# Working out a minibinder interface on a putative pre-16S rRNA nuclease, one change at a time

The target is a putative pre-16S rRNA nuclease from an unclassified Candidatus Saccharibacteria, possibly just one domain of it. The binder is an 88-residue minibinder.

Target sequence: MIRIVMILAIDWGKKRMGCARADARARLPEPFGSFVHDDDIFQQIRSTVKAQQVGIIVVGLPRNMSGEETRQSREVRRFVAELKNQLQCPIVLQDETLTSHYTGELRQRFPHADTDSLAATLILGDYLQSI

Starting binder sequence: NAVTIETDNMFIFAAPDKGENTVLAVMFINYIDKDGKEKMAQITATYDKDKKEYTYSINVEDDEEDLPFDVDEKKKMLEEMIEKKLKQ

Predicted complex (target, then binder):
């Protein structure tokens, strides 16, 4: 029987990053808190990857209504490039949807989760449909 | 339309990367090392759709030559998973 393997999703932000997780087999995404985006961010992520047995990281990539990358997308890519330098864990990008109204449904299921972690949960849920 | 394989000791899935025009296949393998300890290996294949090239990484505590499975065989399995995903 394969040990637990987790998928971790990150909703990047300048000040904070939302976090969500799912068991790779059960595919049930749930919010998993948030990080303060400070000088310790890569160590915080590394510690989480180790503690949660994370096998892959999914980072949201924002795009505008035309499907084009924005200034924020470039910041996300810089963050991901550095994360890849610091971790051995595979890291992939998932296009973010413009469906923020769906966070209301997640709020009912997870009433105590912060907004950033719910956004990460939505990213992970969309990603899980592609695997 | 998931592309996965699961056996008693192995789990594989295909994982697209929407930002890099790549597809990954990720494999987790439980094995017993030479000292009788249970361990898990992770092998990743990445296919670059632009360059049409595969690259690989392995995350394991033991030396590759000491593994009780054929790494090249596992890489081929990962390539087949990616090929299946690409046909979807």
């Amino acid at each position: 029987m394969i040990r637990i393997v987790m998928i971790l999703a990150i909703d990047w932000g300048k000040k904070r990053m939302g976090c969500a997780r799912a068991d790779a087999r059960a595919r049930l995404p749930e919010p998993f808190g948030s990080f303060v985006h400070d000088d310790d961010i890569f160590q915080q992520i590394r510690s989480t990857v180790k503690a949660q047995q994370v096998g892959i990281i999914v980072v949201g990539l924002p795009r505008n209504m035309s499907g084009e990358e924005t200034r924020q997308s470039r910041e996300v890519r810089r963050f991901v490039a550095e994360l890849k330098n610091q971790l051995q864990c595979p890291i992939v990008l998932q296009d973010e949807t413009l469906t923020s109204h769906y966070t209301g449904e997640l709020r009912q299921r997870f009433p105590h989760a912060d907004t950033d972690s719910l956004a990460a949960t939505l990213i992970l849920g969309d990603y899980l449909q592609s695997i | 339309n998931a592309v996965t394989i699961e056996t008693d000791n192995m789990f594989i899935f295909a994982a697209p990367d929407k930002g890099e025009n790549t597809v990954l296949a990720v494999m987790f393998i439980n094995y017993i090392d030479k000292d009788g300890k249970e361990k898990m290996a992770q092998i990743t294949a990445t296919y670059d759709k632009d360059k049409k090239e595969y690259t690989y990484s392995i995350n394991v505590e033991d030396d590759e030559e000491d593994l009780p499975f054929d790494v090249d065989e596992k890489k081929k399995m990962l390539e087949e998973m990616i090929e299946k995903k690409l046909k979807q």

All structures and outcomes here are computed: every effect on binding comes from a structure prediction model, not a laboratory test. Whether any of these designs really binds is unknown.

## The site

The target surface mixes greasy residues (Val5, Ile56, Val92, Leu93, Ile131) with arginines (Arg3, Arg25, Arg77). The starting binder meets it mostly with strands. Binder Phe11 sits against target Ala24 and Arg25, Phe13 against Ile131, and Phe28 against Val5 and Gly55. Binder Glu6 and Glu20 form salt bridges with target Arg25 and Arg77. Side chains also reach the target's backbone: binder Asp17 to Leu93, Asn30 to Met1, Gln42 to Gly55 and Lys85 to Ser130.

Each mutant below is compared with the current lead, which at first is the starting design.

## Phe11Leu with Gly19Tyr

Predicted interface quality for Phe11Leu plus Gly19Tyr: likely far worse than the current lead's, so the lead stays as it is. On the binder's second strand, Leu11 only grazes target Ala24 and Arg25, where Phe11 sat firmly. In the loop, Tyr19 gains a lot: contact with target Leu61, Arg63, Arg77, Leu93 and Asp95, plus hydrogen bonds to Arg63 and Asp95. Meanwhile binder Pro16 loses its contacts with target Tyr127 and Ser130. New contacts evidently don't guarantee a better prediction, and the pair can't tell us which change costs more.

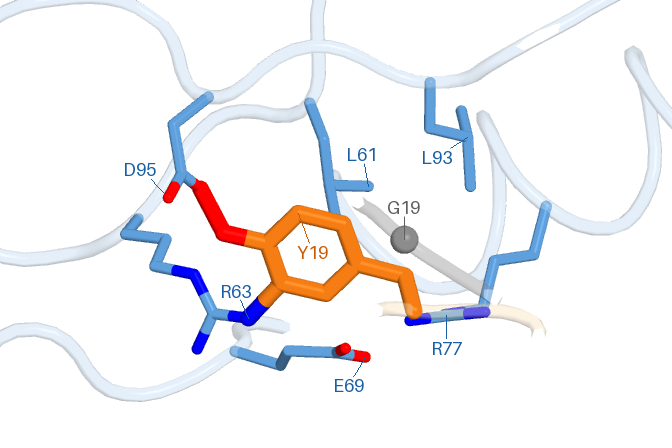
Close-up of Gly19Tyr, with the old side chain in gray, the new one in orange and target residues including Arg63, Leu93 and Asp95 in blue. Each close-up shows one of several predicted models, with close polar atoms joined by dashes; some don't hold up in repeat predictions, and the text doesn't count them.

## Phe13Tyr

The short version for Phe13Tyr: likely much worse binding, and the lead is unchanged. Residue 13 is on the binder's second strand, and either ring rests on target Ile131. What disappears is nearby: the hydrogen bond from binder Pro16's backbone to target Tyr127, and Lys18's contact with target Gln94. A plausible reason is that tyrosine's added hydroxyl is a polar group in a greasy spot.

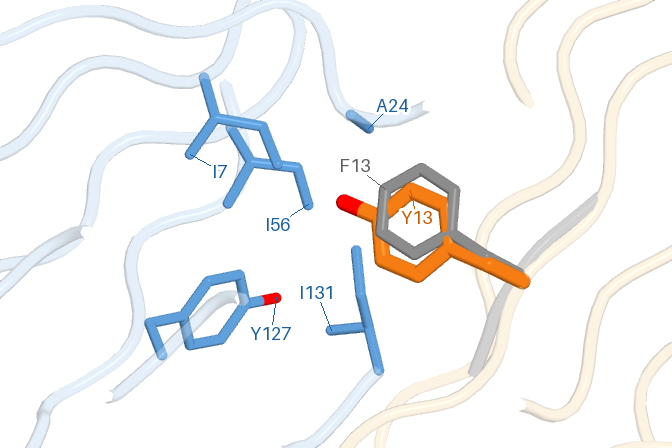
Close-up of Phe13Tyr, with target residues including Ile56, Tyr127 and Ile131.

## Gly19Ala with Asn30Asp

Computed Gly19Ala plus Asn30Asp vs. the current lead: outcome positive for binding, so both changes carry forward. Loop residue Ala19 now touches target Leu93, joined there by binder Asp17 and Glu20, although Gly19's backbone bond to target Arg77 goes. On the third strand, Asp30 gives up Asn30's hydrogen bond to the backbone of target Met1 and only grazes Met1 and Ile2. Alanine's small nonpolar side chain probably suits Leu93, but the changes came together, so neither can claim the gain.

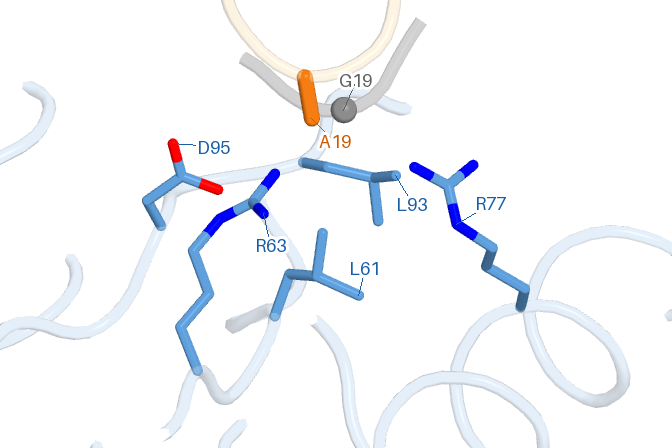
Close-up of Gly19Ala, with target residues including Arg77 and Leu93.

## Phe11Gln with Phe28Tyr

The predicted effect of Phe11Gln plus Phe28Tyr on binding is strongly detrimental, and the lead stays put. Gln11 leaves target Ala24 and Arg25 and merely brushes Ile2, Arg3 and Val5. On the third strand, Tyr28 keeps Phe28's contact with target Val5 and Gly55 and adds a hydrogen bond to Gly55's backbone, while binder Gln42 loses its own bond there. Swapping a large aromatic for a polar chain at 11 likely hurts, though the pair doesn't isolate it.

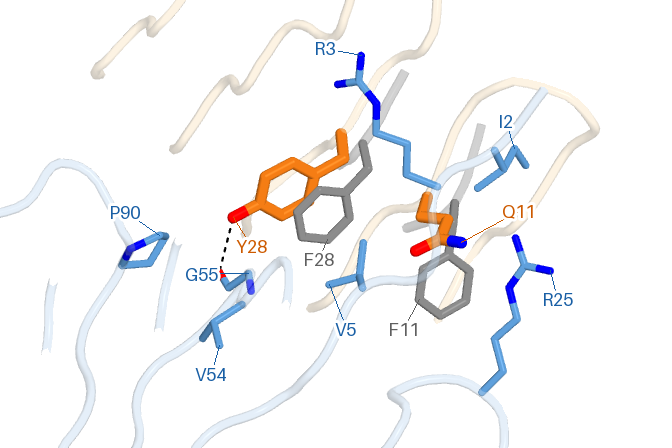
Close-up of Phe28Tyr and Phe11Gln, with target residues including Val5, Arg25 and Gly55.

## Met10Tyr

Met10Tyr renders the binder much less potent at binding the target, by prediction, and is dropped. Residue 10, on the second strand, has no steady target contact before or after. The visible losses are elsewhere: binder Pro16's backbone bond to target Tyr127 and Leu24's contact with target Val92. The contacts don't really explain so large a drop.

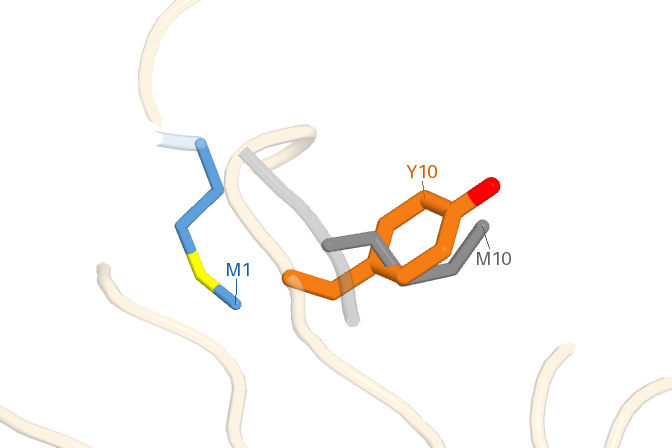
Close-up of Met10Tyr, with target residue Met1.

## Glu20Thr

Predicted interface quality for Glu20Thr: likely far worse than the current lead's, which is kept. In the lead, loop residue Glu20 forms a salt bridge with target Arg77 and rests on Leu93. Thr20 only skims both. The simplest inference is that a short, uncharged side chain can't replace a long acidic one facing an arginine.

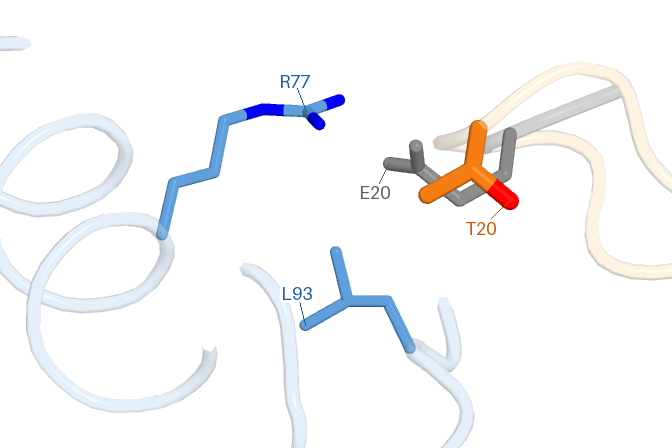
Close-up of Glu20Thr, with target residues Arg77 and Leu93.

## Glu20Asp

The short version for Glu20Asp: likely much worse binding, with the lead unchanged. This is a useful companion to the threonine mutant, because Asp20 keeps the charge and the salt bridge with target Arg77. It loses the contact with target Leu93, and binder Leu24 comes away from target Val92. Charge alone therefore doesn't seem to be enough; the shorter side chain probably costs the greasy contact.

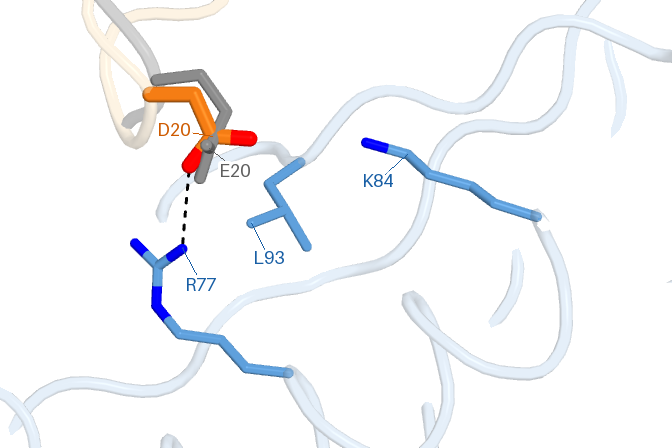
Close-up of Glu20Asp, with target residues Arg77, Lys84 and Leu93.

## Asp30Pro

Computed Asp30Pro vs. the current lead: outcome strongly negative for binding, so Asp30 remains. This third-strand residue only grazes target Met1 and Ile2, and Pro30 still grazes Ile2. The direct contacts hardly change, so the likelier problem is proline itself, which fits poorly in strands.

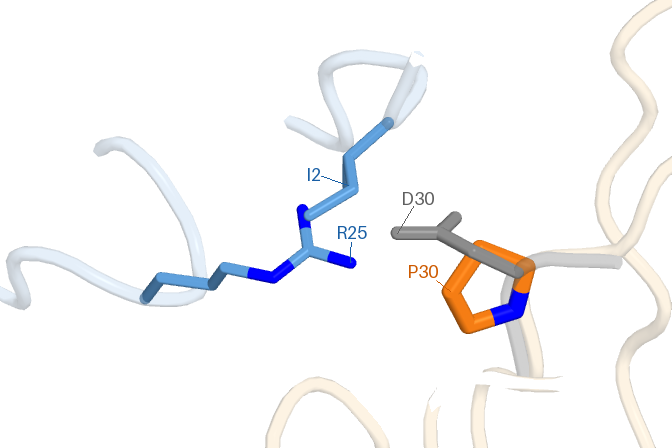
Close-up of Asp30Pro, with the old binder laid onto the new pose and target residues Ile2 and Arg25.

## Glu6Asp with Glu38Asp

The predicted effect of Glu6Asp plus Glu38Asp on binding is detrimental, and neither change is kept. Asp6, on the first strand, holds both the contact and the salt bridge with target Arg25. Asp38, on the fourth, picks up target Met1, which Glu38 wasn't touching. On contacts alone this looks no worse, so the listed interactions don't explain the result.

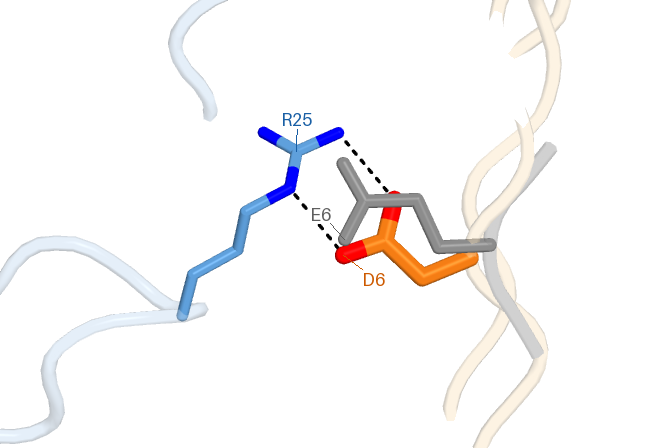
Close-up of Glu6Asp, with target residue Arg25.

## Gln42Thr

Gln42Thr renders the binder less potent at binding the target, by prediction, and the lead keeps Gln42. On the fourth strand, Gln42's side chain hydrogen-bonds to the backbone of target Gly55. Thr42 loses that bond and rests on target Pro90 instead. Threonine is probably too short to do glutamine's job here, though binder Asp17 and Leu24 also lose target Val92.

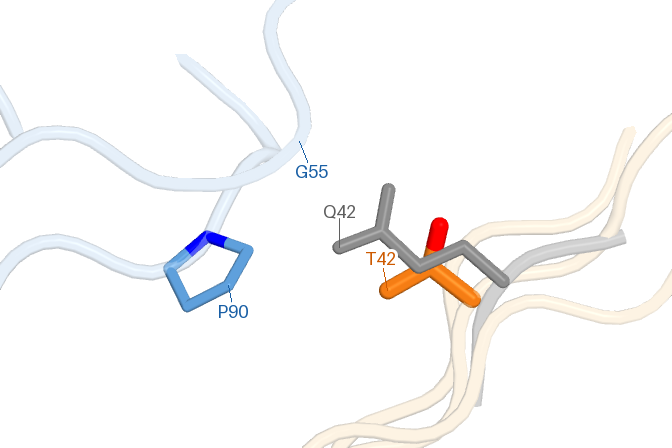
Close-up of Gln42Thr, with target residues Gly55 and Pro90.

## Asp30Ser

Predicted interface quality for Asp30Ser: likely far worse than the current lead's, so Asp30 stays again. Ser30 grazes target Met1 and Arg3, about as lightly as Asp30 touches Met1 and Ile2. Serine is small and polar but uncharged, so the missing negative charge near target Arg3 may matter. The light contacts make that only a tentative reading.

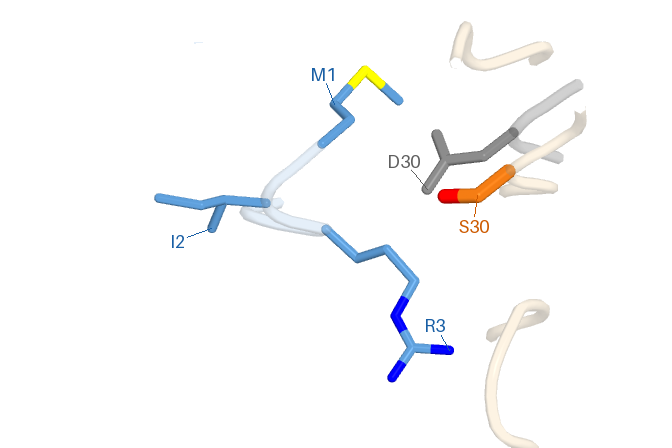
Close-up of Asp30Ser, with target residues Met1, Ile2 and Arg3.

## Glu6Leu with Ala19Val

The short version for Glu6Leu plus Ala19Val: likely much worse binding, and both are discarded. Leu6 has no steady target contact, so the salt bridge with target Arg25 is gone. Val19 keeps target Leu93 and adds Leu61. Losing a charge partner for Arg25 is the plainer suspect, but the two changes aren't separated.

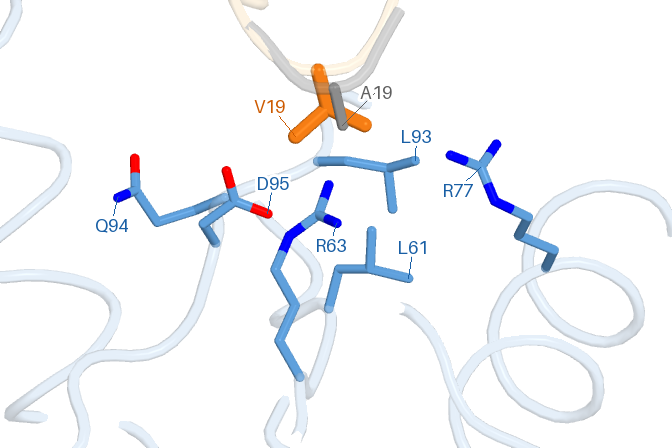
Close-up of Ala19Val, with target residues including Leu61 and Leu93.

## Ala2Asp with Ala15Lys

Computed Ala2Asp plus Ala15Lys vs. the current lead: outcome strongly negative for binding, and the lead is untouched. Both alanines, one in a loop and one on the second strand, lightly touch target Ile131. In the mutant, neither new side chain is placed reliably, so there are no contacts to interpret. Putting charges beside a greasy isoleucine is a reasonable suspicion.

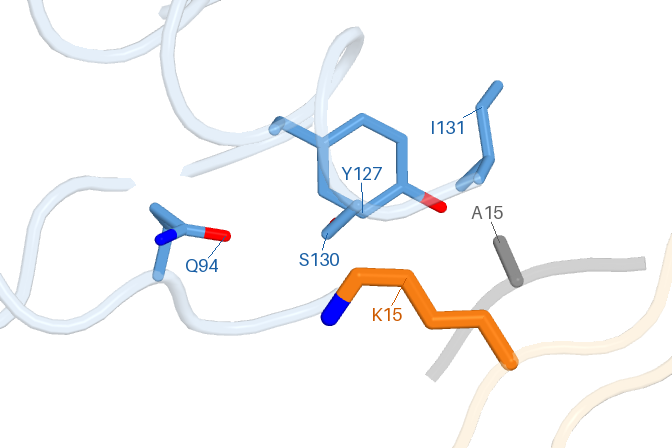
Close-up of Ala15Lys, with target residues including Tyr127 and Ile131.

## Glu20Gln with Glu38Arg

The predicted effect of Glu20Gln plus Glu38Arg on binding is strongly detrimental, so the lead holds. Gln20 still rests on target Leu93 and hydrogen-bonds to target Lys84 and the backbone of Ile91, but the salt bridge with Arg77 is lost. Arg38 just brushes target Arg3, and two positive charges there should repel. This pair can't apportion the loss.

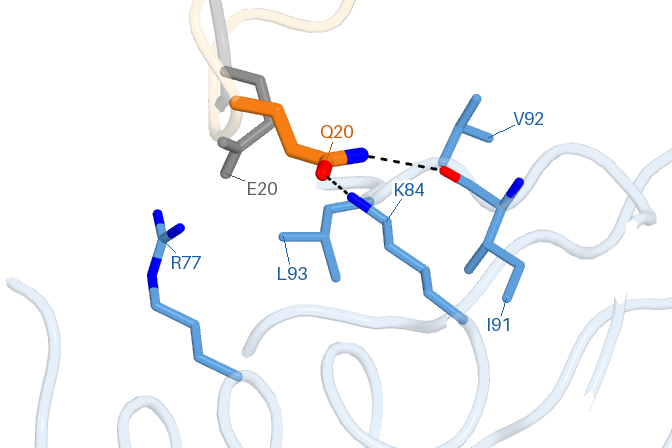
Close-up of Glu20Gln in the mutant that also carries Glu38Arg, with target residues including Arg77, Lys84 and Leu93.

## Glu20Gln

Glu20Gln alone renders the binder less potent at binding the target, by prediction, and Glu20 stays. Gln20 makes the same contacts as in the pair, again without the Arg77 salt bridge. The predicted drop is plain rather than large, which suggests Glu38Arg adds harm of its own. With Glu38 intact, it forms a salt bridge with target Arg3. At position 20, neutral hydrogen bonds don't appear to make up for the lost charge pairing.

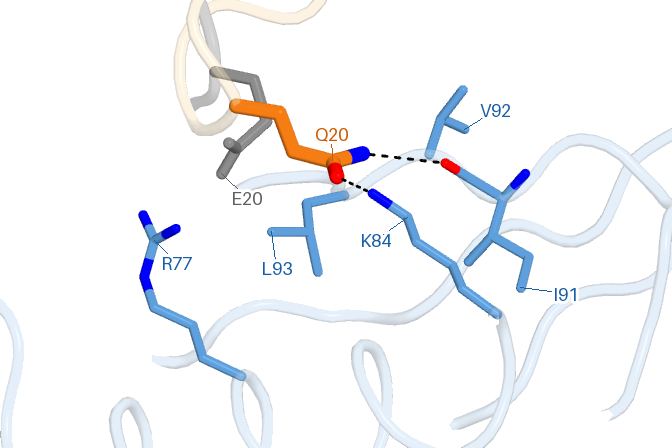
Close-up of Glu20Gln as a single change, with target residues including Arg77, Lys84 and Leu93.

## Thr44Ile with Asn59Leu

Predicted interface quality for Thr44Ile plus Asn59Leu: likely about equal to the current lead's, so neither is adopted. Ile44, on the fourth strand, stays on target Pro90, and Leu59, on the fifth, stays on target Gln88. With the same neighbors touched, the extra greasy surface seems to buy little.

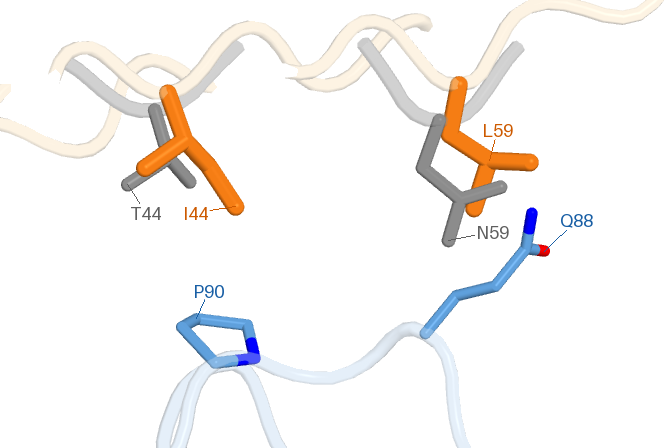
Close-up of Asn59Leu and Thr44Ile, with target residues Gln88 and Pro90.

## Asp17Asn

The short version for Asp17Asn: likely worse binding, and Asp17 is retained. Asn17, on the second strand, keeps the side-chain hydrogen bond to the backbone of target Leu93 and the contact with Val92, but no longer rests on Leu93 itself. Nearby, binder Glu20 trades target Arg77 for Lys84. The lost negative charge is a likely factor, since size barely changes.

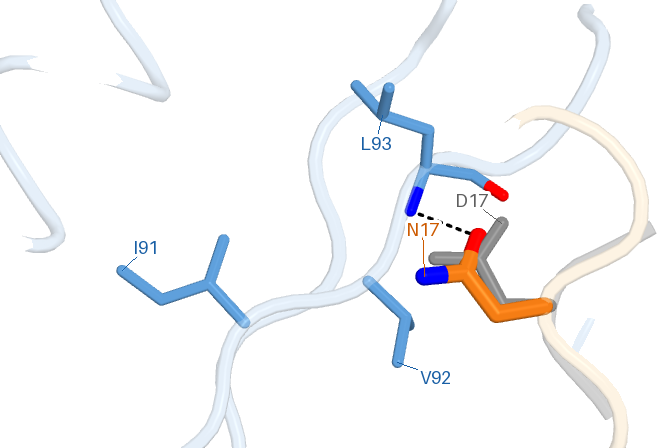
Close-up of Asp17Asn, with target residues Ile91, Val92 and Leu93.

## Val26His

Computed Val26His vs. the current lead: outcome positive for binding, so His26 joins Ala19 and Asp30 in a new lead. Val26, on the third strand, only brushed target Gly55. His26 settles against target Ile56 and Pro90, and binder Phe28 now reaches Ile56 too. A larger aromatic ring probably covers this patch better. Pro16's backbone bond to target Tyr127 is lost here as well, so that loss doesn't by itself mark a poorer design.

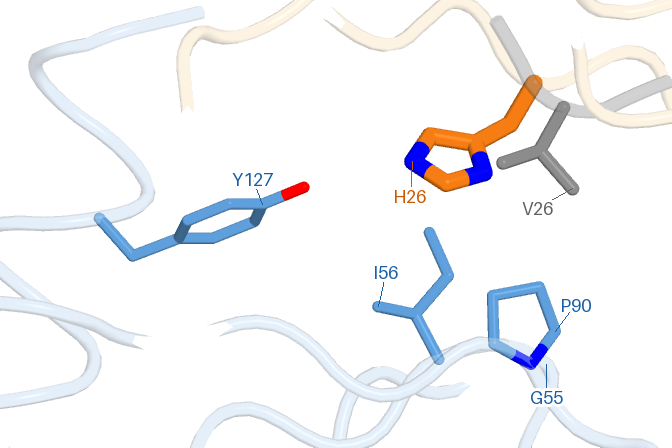
Close-up of Val26His, with target residues including Ile56 and Pro90.

## The final design

Final binder sequence: NAVTIETDNMFIFAAPDKAENTVLAHMFIDYIDKDGKEKMAQITATYDKDKKEYTYSINVEDDEEDLPFDVDEKKKMLEEMIEKKLKQ

This is the best design overall, the start plus Gly19Ala, Asn30Asp and Val26His, and it is predicted to bind far better than the start. In its model, binder Asp30 hydrogen-bonds to the backbone of target Ile2, and Glu38 forms a salt bridge with target Arg3.

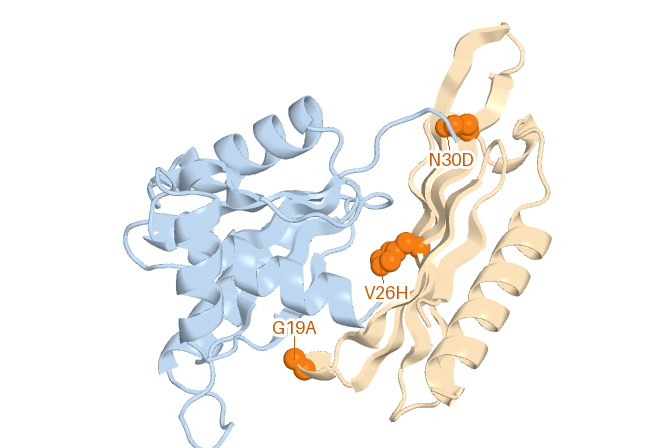
The whole final complex, with the target in pale blue, the binder in pale orange and the side chains that differ from the start as orange spheres.

## What this target wants from a binder

The predictions favor acids facing the target's arginines, with the length chosen carefully. Position 20 is the best tested: glutamate beats threonine, aspartate and glutamine, apparently because it both pairs with target Arg77 and reaches Leu93. Glutamate at 6, facing Arg25, and at 38, near Arg3, also looks worth keeping, although position 6 was only changed alongside others. Aspartate is favored at 17 over asparagine, and at 30 over proline and serine.

They also favor aromatic side chains against the greasy patches. Phenylalanine at 13 outdoes tyrosine, and histidine at 26 outdoes valine. Phenylalanine at 11 probably matters too, since both mutants that replace it fall far behind, but each carries a second change. Gln42 earns its place through the target's Gly55 backbone.

At 19, small seems best: alanine appears in a winning pair, tyrosine and valine in losing ones. Avoid charges at 2 and 15 together, and expect little from greasier side chains at 44 and 59. Above all, don't just count new contacts: several mutants gain some and are still predicted to bind worse.